# Edits to a minibinder against dephospho-CoA kinase

The target is dephospho-CoA kinase from Pseudomonadota.

Target sequence: MRKLENTEPFRIGLTGGIASGKSLIANYFEELGVPVIDTDVIARELVEPGSPALNEIRQMFGDRVIAVDGGLNRAALRTIVFADEGERRKLEGLLHPLIREETMRQSASAGGRYQIIVVPLLAESPMRESMDRILVVDVPKALQLERLLARDAENKAQAERIIASQASREERLAIADDVINNDGSLELARQRVAELHRRYERLAALR

Starting binder sequence: QSEAFFDAFQLIMLLLDDVDPSEATRLFFRFVDQLRRDHRRRRDDDGDDDDDEEFERFLDRLASRFLEYLYDRRNR

In silico complex, binder last:
């Protein structure tokens, strides 16, 4: 033992492409008692009425970007930032650190032997450097297409264009420490999650 | 480039979440048109053709992520 005293959370960055089943895999980890932090949820919550981030947006762009209900006036903000690159860059520069800071705050309080942090665009994100390991959920192109068409059958050409941008698949696989294939049965996915769970508990204990 | 993509995606999530998918799509492509205009302005100062190809790949990834966002919205 000691392992004393590494008080930093052990963070597994979870990512994957469209229709890969990232949420299913994250849910299996959660069922095992693992804390799961979803950065898309955080991004939506940052601009809810009463949030400190919304107050910073108000200070930067003025009262006009606050709606009568106290939330973000998205139409007003769109008008400002779609028309002016400088204003757009100010908003972009505000959002990035706020999402990262909130993600790290939730991580610091969530506990667990290790944690899952869901980041859909992890290969492109500075948060990649905050992860101890990277888990990629991968599926073959044909299955991605099948899943997309099951939800939106009228858009085969659009679905094919999404899949054809698979440069991001290769980029995700290049950064992966572990890969889970979600191209089989739910039971196979659960078995793989259970195996990774044991590995991640060992890795977190040994650091 | 990676910072610019991440920043543009966050802005899409922030600004388009309050409108239906059809309107979000229209606004997204207006935003893409503005990004193209901004790129052309910077390029006029002495741009490189490799920069143009890299920028179009950036736009392709942004559109792909936007479509994923719409897919996820419909599945809630």
């Amino acid at each position: 033992m000691r392992k004393l005293e590494n008080t930093e959370p052990f963070r597994i960055g979870l990512t994957g492409g469209i229709a890969s089943g990232k949420s299913l895999i994250a849910n299996y980890f959660e069922e095992l008692g693992v804390p799961v932090i979803d950065t898309d949820v955080i991004a939506r919550e940052l601009v809810e009425p009463g949030s400190p981030a919304l107050n910073e947006i108000r200070q930067m762009f003025g009262d006009r970007v606050i709606a009568v209900d106290g939330g973000l006036n998205r139409a007003a903000l769109r008008t400002i930032v779609f028309a002016d690159e400088g204003e757009r860059r100010k908003l972009e520069g505000l959002l990035h650190p706020l999402i990262r800071e909130e993600t790290m705050r939730q991580s610091a309080s969530a506990g667990g032997r290790y944690q899952i942090i869901v980041v859909p665009l992890l290969a492109e994100s500075p948060m990649r450097e905050s992860m101890d390991r990277i888990l990629v959920v991968d599926v073959p192109k044909a299955l991605q297409l099948e899943r997309l068409l099951a939800r939106d059958a009228e858009n085969k050409a659009q679905a094919e264009r999404i899949i054809a941008s698979q440069a991001s698949r290769e980029e995700r696989l290049a950064i992966a420490d572990d890969v889970i294939n979600n191209d089989g049965s739910l039971e196979l996915a659960r078995q793989r999650v259970a195996e990774l769970h044991r590995r991640y508990e060992r890795l977190a204990a040994l650091r | 480039q990676s910072e610019a993509f991440f920043d543009a995606f966050q802005l899409i999530m922030l600004l388009l979440d309050d409108v239906d998918p059809s309107e979000a799509t229209r606004l997204f492509f207006r935003f893409v048109d503005q990004l193209r205009r901004d790129h052309r302005r910077r390029r006029d100062d002495d741009g490189d053709d490799d920069d143009d190809e890299e920028f179009e790949r950036f736009l392709d990834r942004l559109a792909s992520r936007f479509l994923e966002y719409l897919y996820d919205r419909r599945n809630r």

All structures and binding outcomes here are predictions from modeled complexes of target and binder, not measurements.

## L35W and Y71V

In the starting binder, L35 on helix 2 grazes target R88, and Y71 on helix 3 rests against target L148 and R151. The L35W/Y71V form is predicted to grip the target less tightly and is dropped. W35 presses on R88, which binder F31 no longer touches, while V71 only brushes L148. Either displacement of F31 or loss of the tyrosine ring could be responsible.

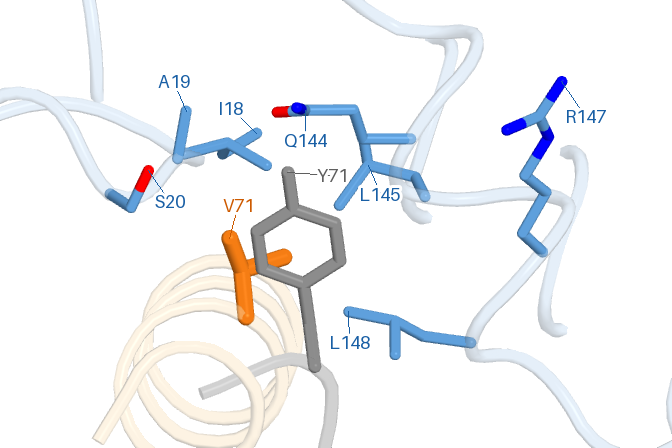
Y71V near target I18, R147 and L148, with the old side chain gray, the new one orange and target residues blue. Here and below, any dashes link polar atoms that lie close in one sampled model; the text goes by what most predictions agree on, which may be fewer bonds.

## F5V and L15Q

Binder F5, in the N-terminal loop, skims target L121 and E124. L15, on helix 1, lies against target L77 and R78, with a backbone hydrogen bond to R78. Predicted binding with both edits worsens sharply, and the parent stands. The candidate cannot be placed reliably on the target, so no contacts explain the loss.

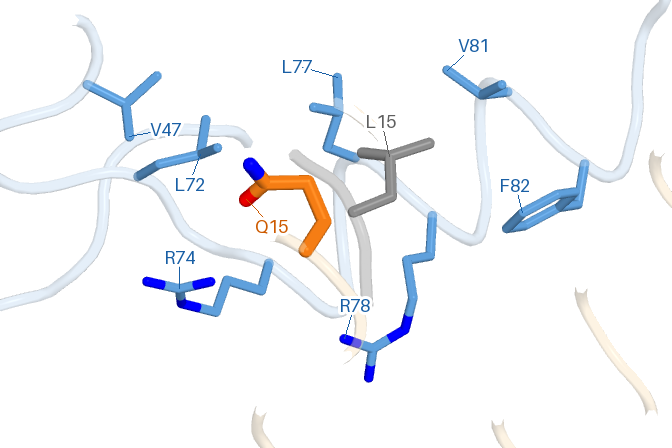
L15Q beside target L77, R78 and F82.

## Y71E

An acid replaces the binder tyrosine that contacts target L148 and R151. Variant Y71E has a predicted affinity similar to the parent's and is not adopted. E71 forms a salt bridge with R151 and a hydrogen bond to the backbone of target A19. These polar contacts plausibly offset the lost ring packing.

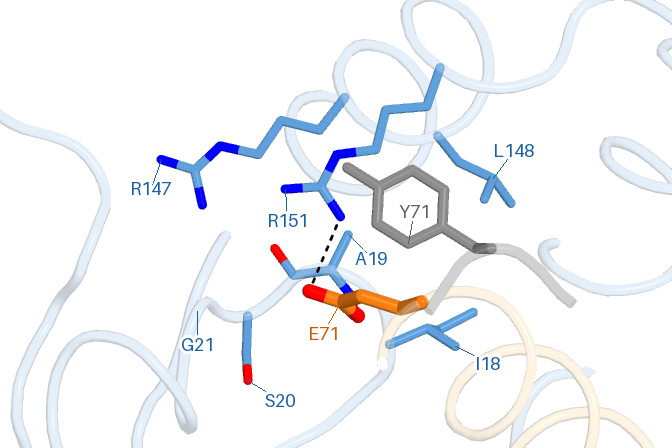
Y71E near target A19, L148 and R151.

## F31R and N75A

Binder F31, on helix 2, sits against target F82 and R88, while N75, on helix 3, hydrogen-bonds to target R151. The F31R/N75A form is expected to grip less tightly, and neither edit is kept. R31 hydrogen-bonds to the F82 backbone but brings positive charge close to R88, which loses its salt bridge with binder D38. A75 scarcely reaches R151. Both repulsion and the missing asparagine hydrogen bond may contribute.

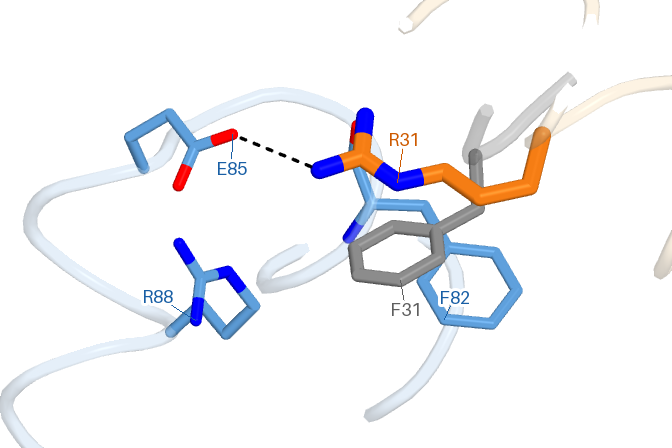
F31R beside target F82, E85 and R88.

## L15Q

This candidate changes only the binder leucine lying against target L77 and R78. Computed binding with L15Q worsens, so leucine stays. Q15 keeps the backbone hydrogen bond to R78, but its packing shifts to target L72. A polar amide probably suits this largely nonpolar patch poorly. The loss is smaller than with F5V/L15Q, suggesting that F5V adds to the damage in that pair.

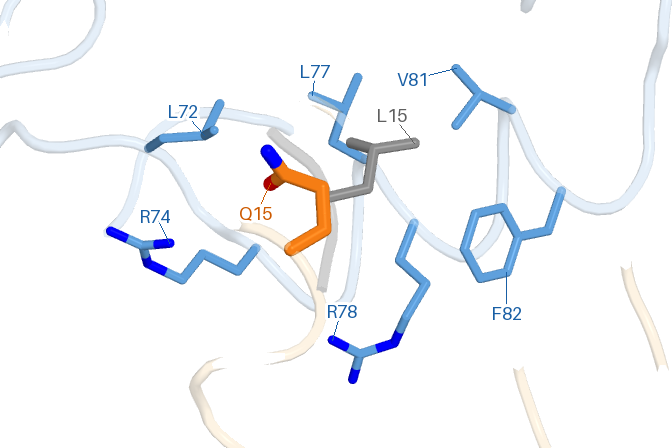
L15Q among target L72, L77 and R78.

## D18A

Binder D18, in the loop after helix 1, touches target R74 and forms a salt bridge with target R78. Variant D18A has lower predicted affinity than the parent and is discarded. A18 makes no lasting target contact. Binder D17 gains a salt bridge with target R44, but this apparently cannot replace an acid beside the other two arginines.

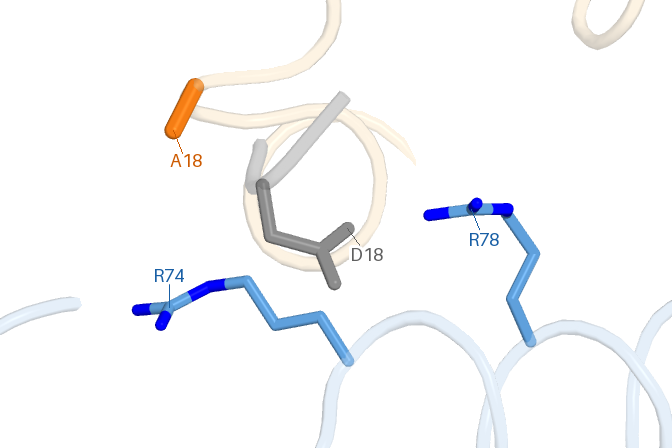
D18A beside target R74 and R78.

## L67A

Binder L67, on helix 3, leans on target Q158 and I162. The L67A form is predicted to grip more tightly and becomes the parent. A67 retains only I162, but binder E68 gains a hydrogen bond to the backbone of target I18. Binder Y71 also reaches target A19, and binder R76 meets target R44. Removing leucine's branched side chain may let the helix settle more favorably.

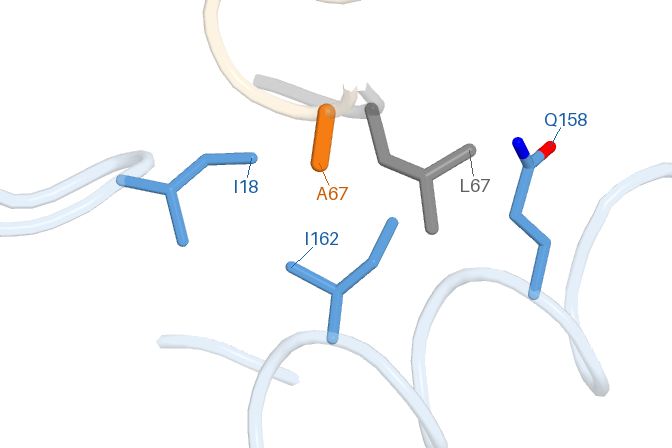
L67A near target I18, Q158 and I162.

## D17I

In the new parent, D17 at the end of helix 1 forms a salt bridge with target R44. Modeled binding with D17I worsens greatly, and aspartate is retained. I17 lies against target R44 and R74 but cannot balance their charge, a likely cause of the loss. Other contacts also disappear, including those of binder F6 with target L121 and binder L16 with target F82.

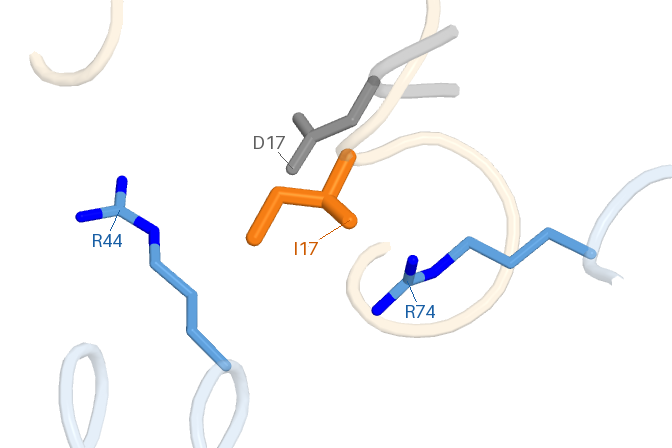
D17I beside target R44 and R74.

## Y71E on the L67A parent

Binder Y71 now contacts target I18, A19 and R151. Variant Y71E has lower predicted affinity than this parent and is set aside. E71 again pairs with R151, but it gives up I18 and A19 and lacks the backbone hydrogen bond seen earlier. That missing compensation may explain why an edit tolerated in one background is costly in another.

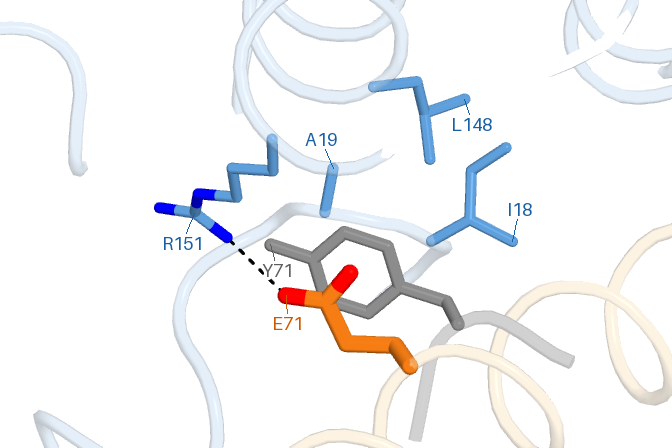
Y71E near target I18, A19 and R151.

## L11I and A67Y

Binder L11, on helix 1, nestles against target A43, L95 and I99, while A67 touches target I162. The L11I/A67Y form is expected to grip more tightly, and both edits are carried forward. I11 keeps L95 and shifts toward target L91 and E92. Y67 spans target L148 and I162 and hydrogen-bonds to target Q158, so position 67 can accommodate a large side chain. Tyrosine's reach and isoleucine's shape may each help, but their effects are not separated.

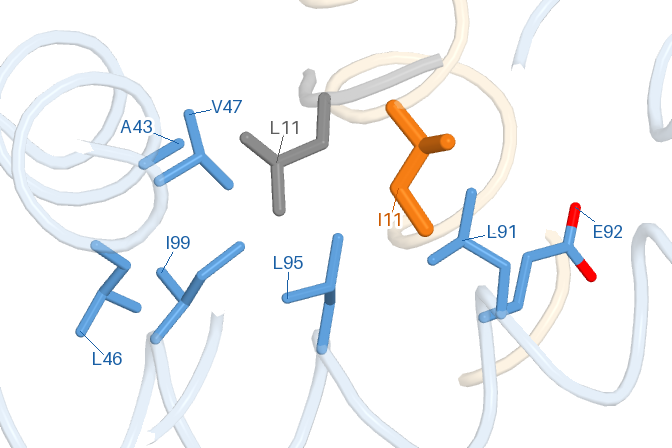
L11I among target A43, L91, E92, L95 and I99.

## R65A

Binder R65, on helix 3, forms a salt bridge with target D40 and runs along target P120 and L121. Predicted binding with R65A holds, and the parent is unchanged. A65 keeps only L121, while binder F9 picks up P120 and binder D60 pairs with target R161. These gains may make up for the missing arginine.

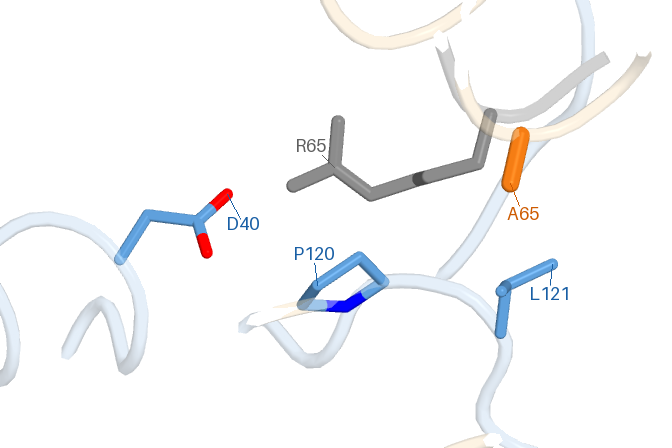
R65A near target D40, P120 and L121.

## D17E

This edit lengthens the binder acid that now rests against target R74. Variant D17E has lower computed affinity than the parent and is not kept. E17 forms salt bridges with both target R44 and R74, so the local contacts do not explain the result. Binder Y67 loses target L148, hinting that the longer side chain may disturb the fit elsewhere.

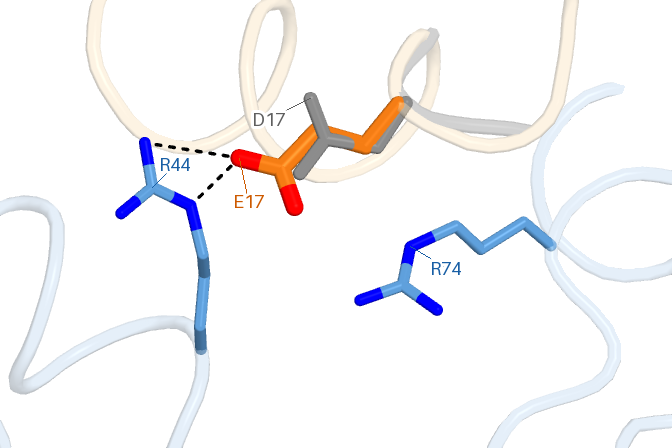
D17E beside target R44 and R74.

## R74Q

The binder's own R74, late in helix 3, touches target R151 and hydrogen-bonds to its backbone. The R74Q form is predicted to grip about as tightly, and the parent stands. Q74 still contacts R151 and hydrogen-bonds to it, suggesting that positive charge is dispensable here.

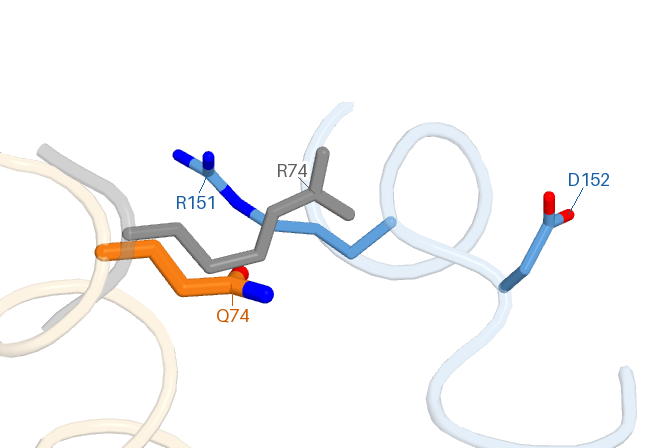
Binder R74Q near target R151 and D152.

## F5L

Binder F5 has no persistent target contact in this parent. Modeled binding with F5L holds, and the edit is not adopted. L5 likewise makes no stable contact, which probably explains why exchanging one bulky nonpolar residue for another matters little here.

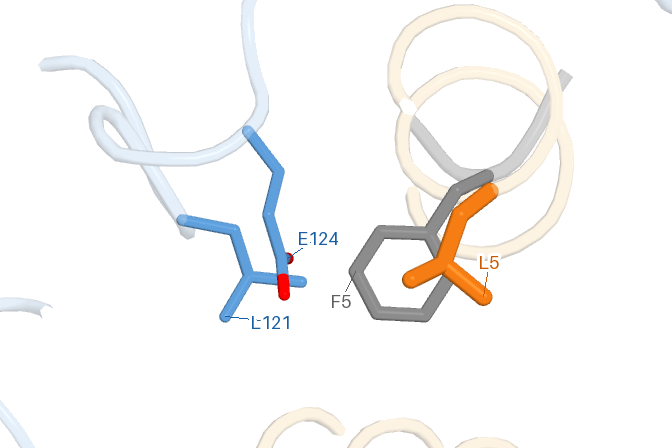
F5L near target L121 and E124.

## E68Q

Binder E68, on helix 3, lies against target G17 and forms a salt bridge with target K22. Variant E68Q has higher predicted affinity and becomes the parent. Q68 gives up the salt bridge and fits against target G17 and I18. Farther away, binder A4 and F5 gain backbone hydrogen bonds to target R100 and S125, respectively, and F5 meets target H96. A neutral amide may be easier to bury than a carboxylate, although the N-terminal contacts could also contribute.

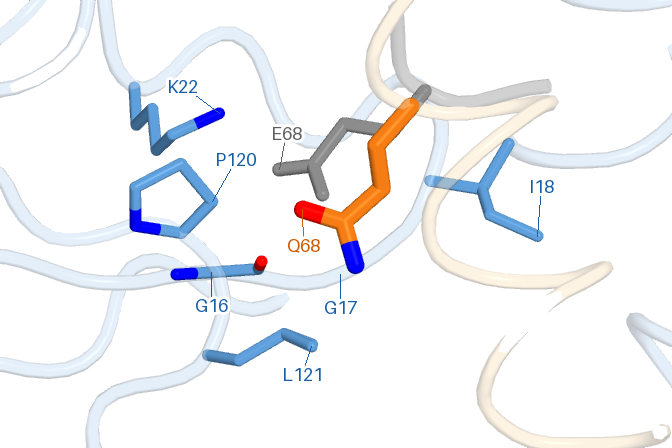
E68Q near target G17, I18 and K22.

## The design with L11I, L67Y and E68Q

The best design overall carries these edits. It is predicted to bind far better than the starting binder, and its interface is modeled with confidence.

Final sequence: QSEAFFDAFQIIMLLLDDVDPSEATRLFFRFVDQLRRDHRRRRDDDGDDDDDEEFERFLDRLASRFYQYLYDRRNR

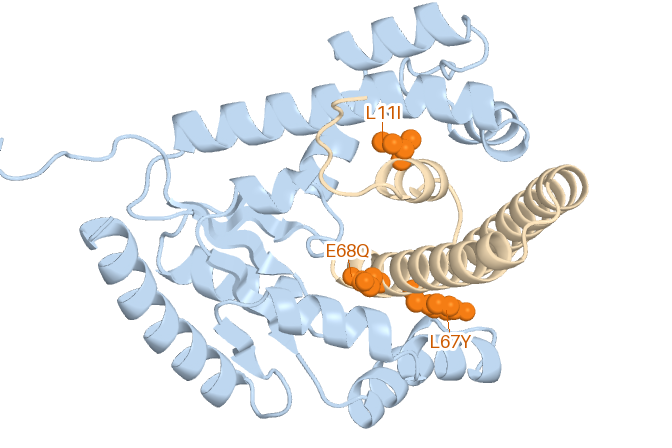
The final complex, with the target pale blue, the binder pale orange and the L11I, L67Y and E68Q side chains as orange spheres.

## What this target wants from a binder

On binder helix 1, the predictions favor nonpolar side chains: leucine at 15 against target L77 and F82, and isoleucine at 11 against target L91 and L95. They favor aspartates at binder positions 17 and 18, beside target R44, R74 and R78. On helix 3, they favor tyrosine at 67 against target L148 and I162, neutral glutamine at 68 against target G17 and I18, and tyrosine at 71 against target A19 and R151. Support for binder I11 and Y67 comes only from paired edits, as does support for keeping binder F31 against target F82 and R88. Binder positions 5, 65 and 74 tolerate leucine, alanine and glutamine, respectively, in the parent tested.

The predictions argue against glutamine at binder position 15, removing either aspartate, lengthening the one at 17, or trading the ring at 71 for an acid. Salt bridges alone are a poor guide: D17E adds them and lowers predicted affinity, whereas E68Q gives one up and raises it.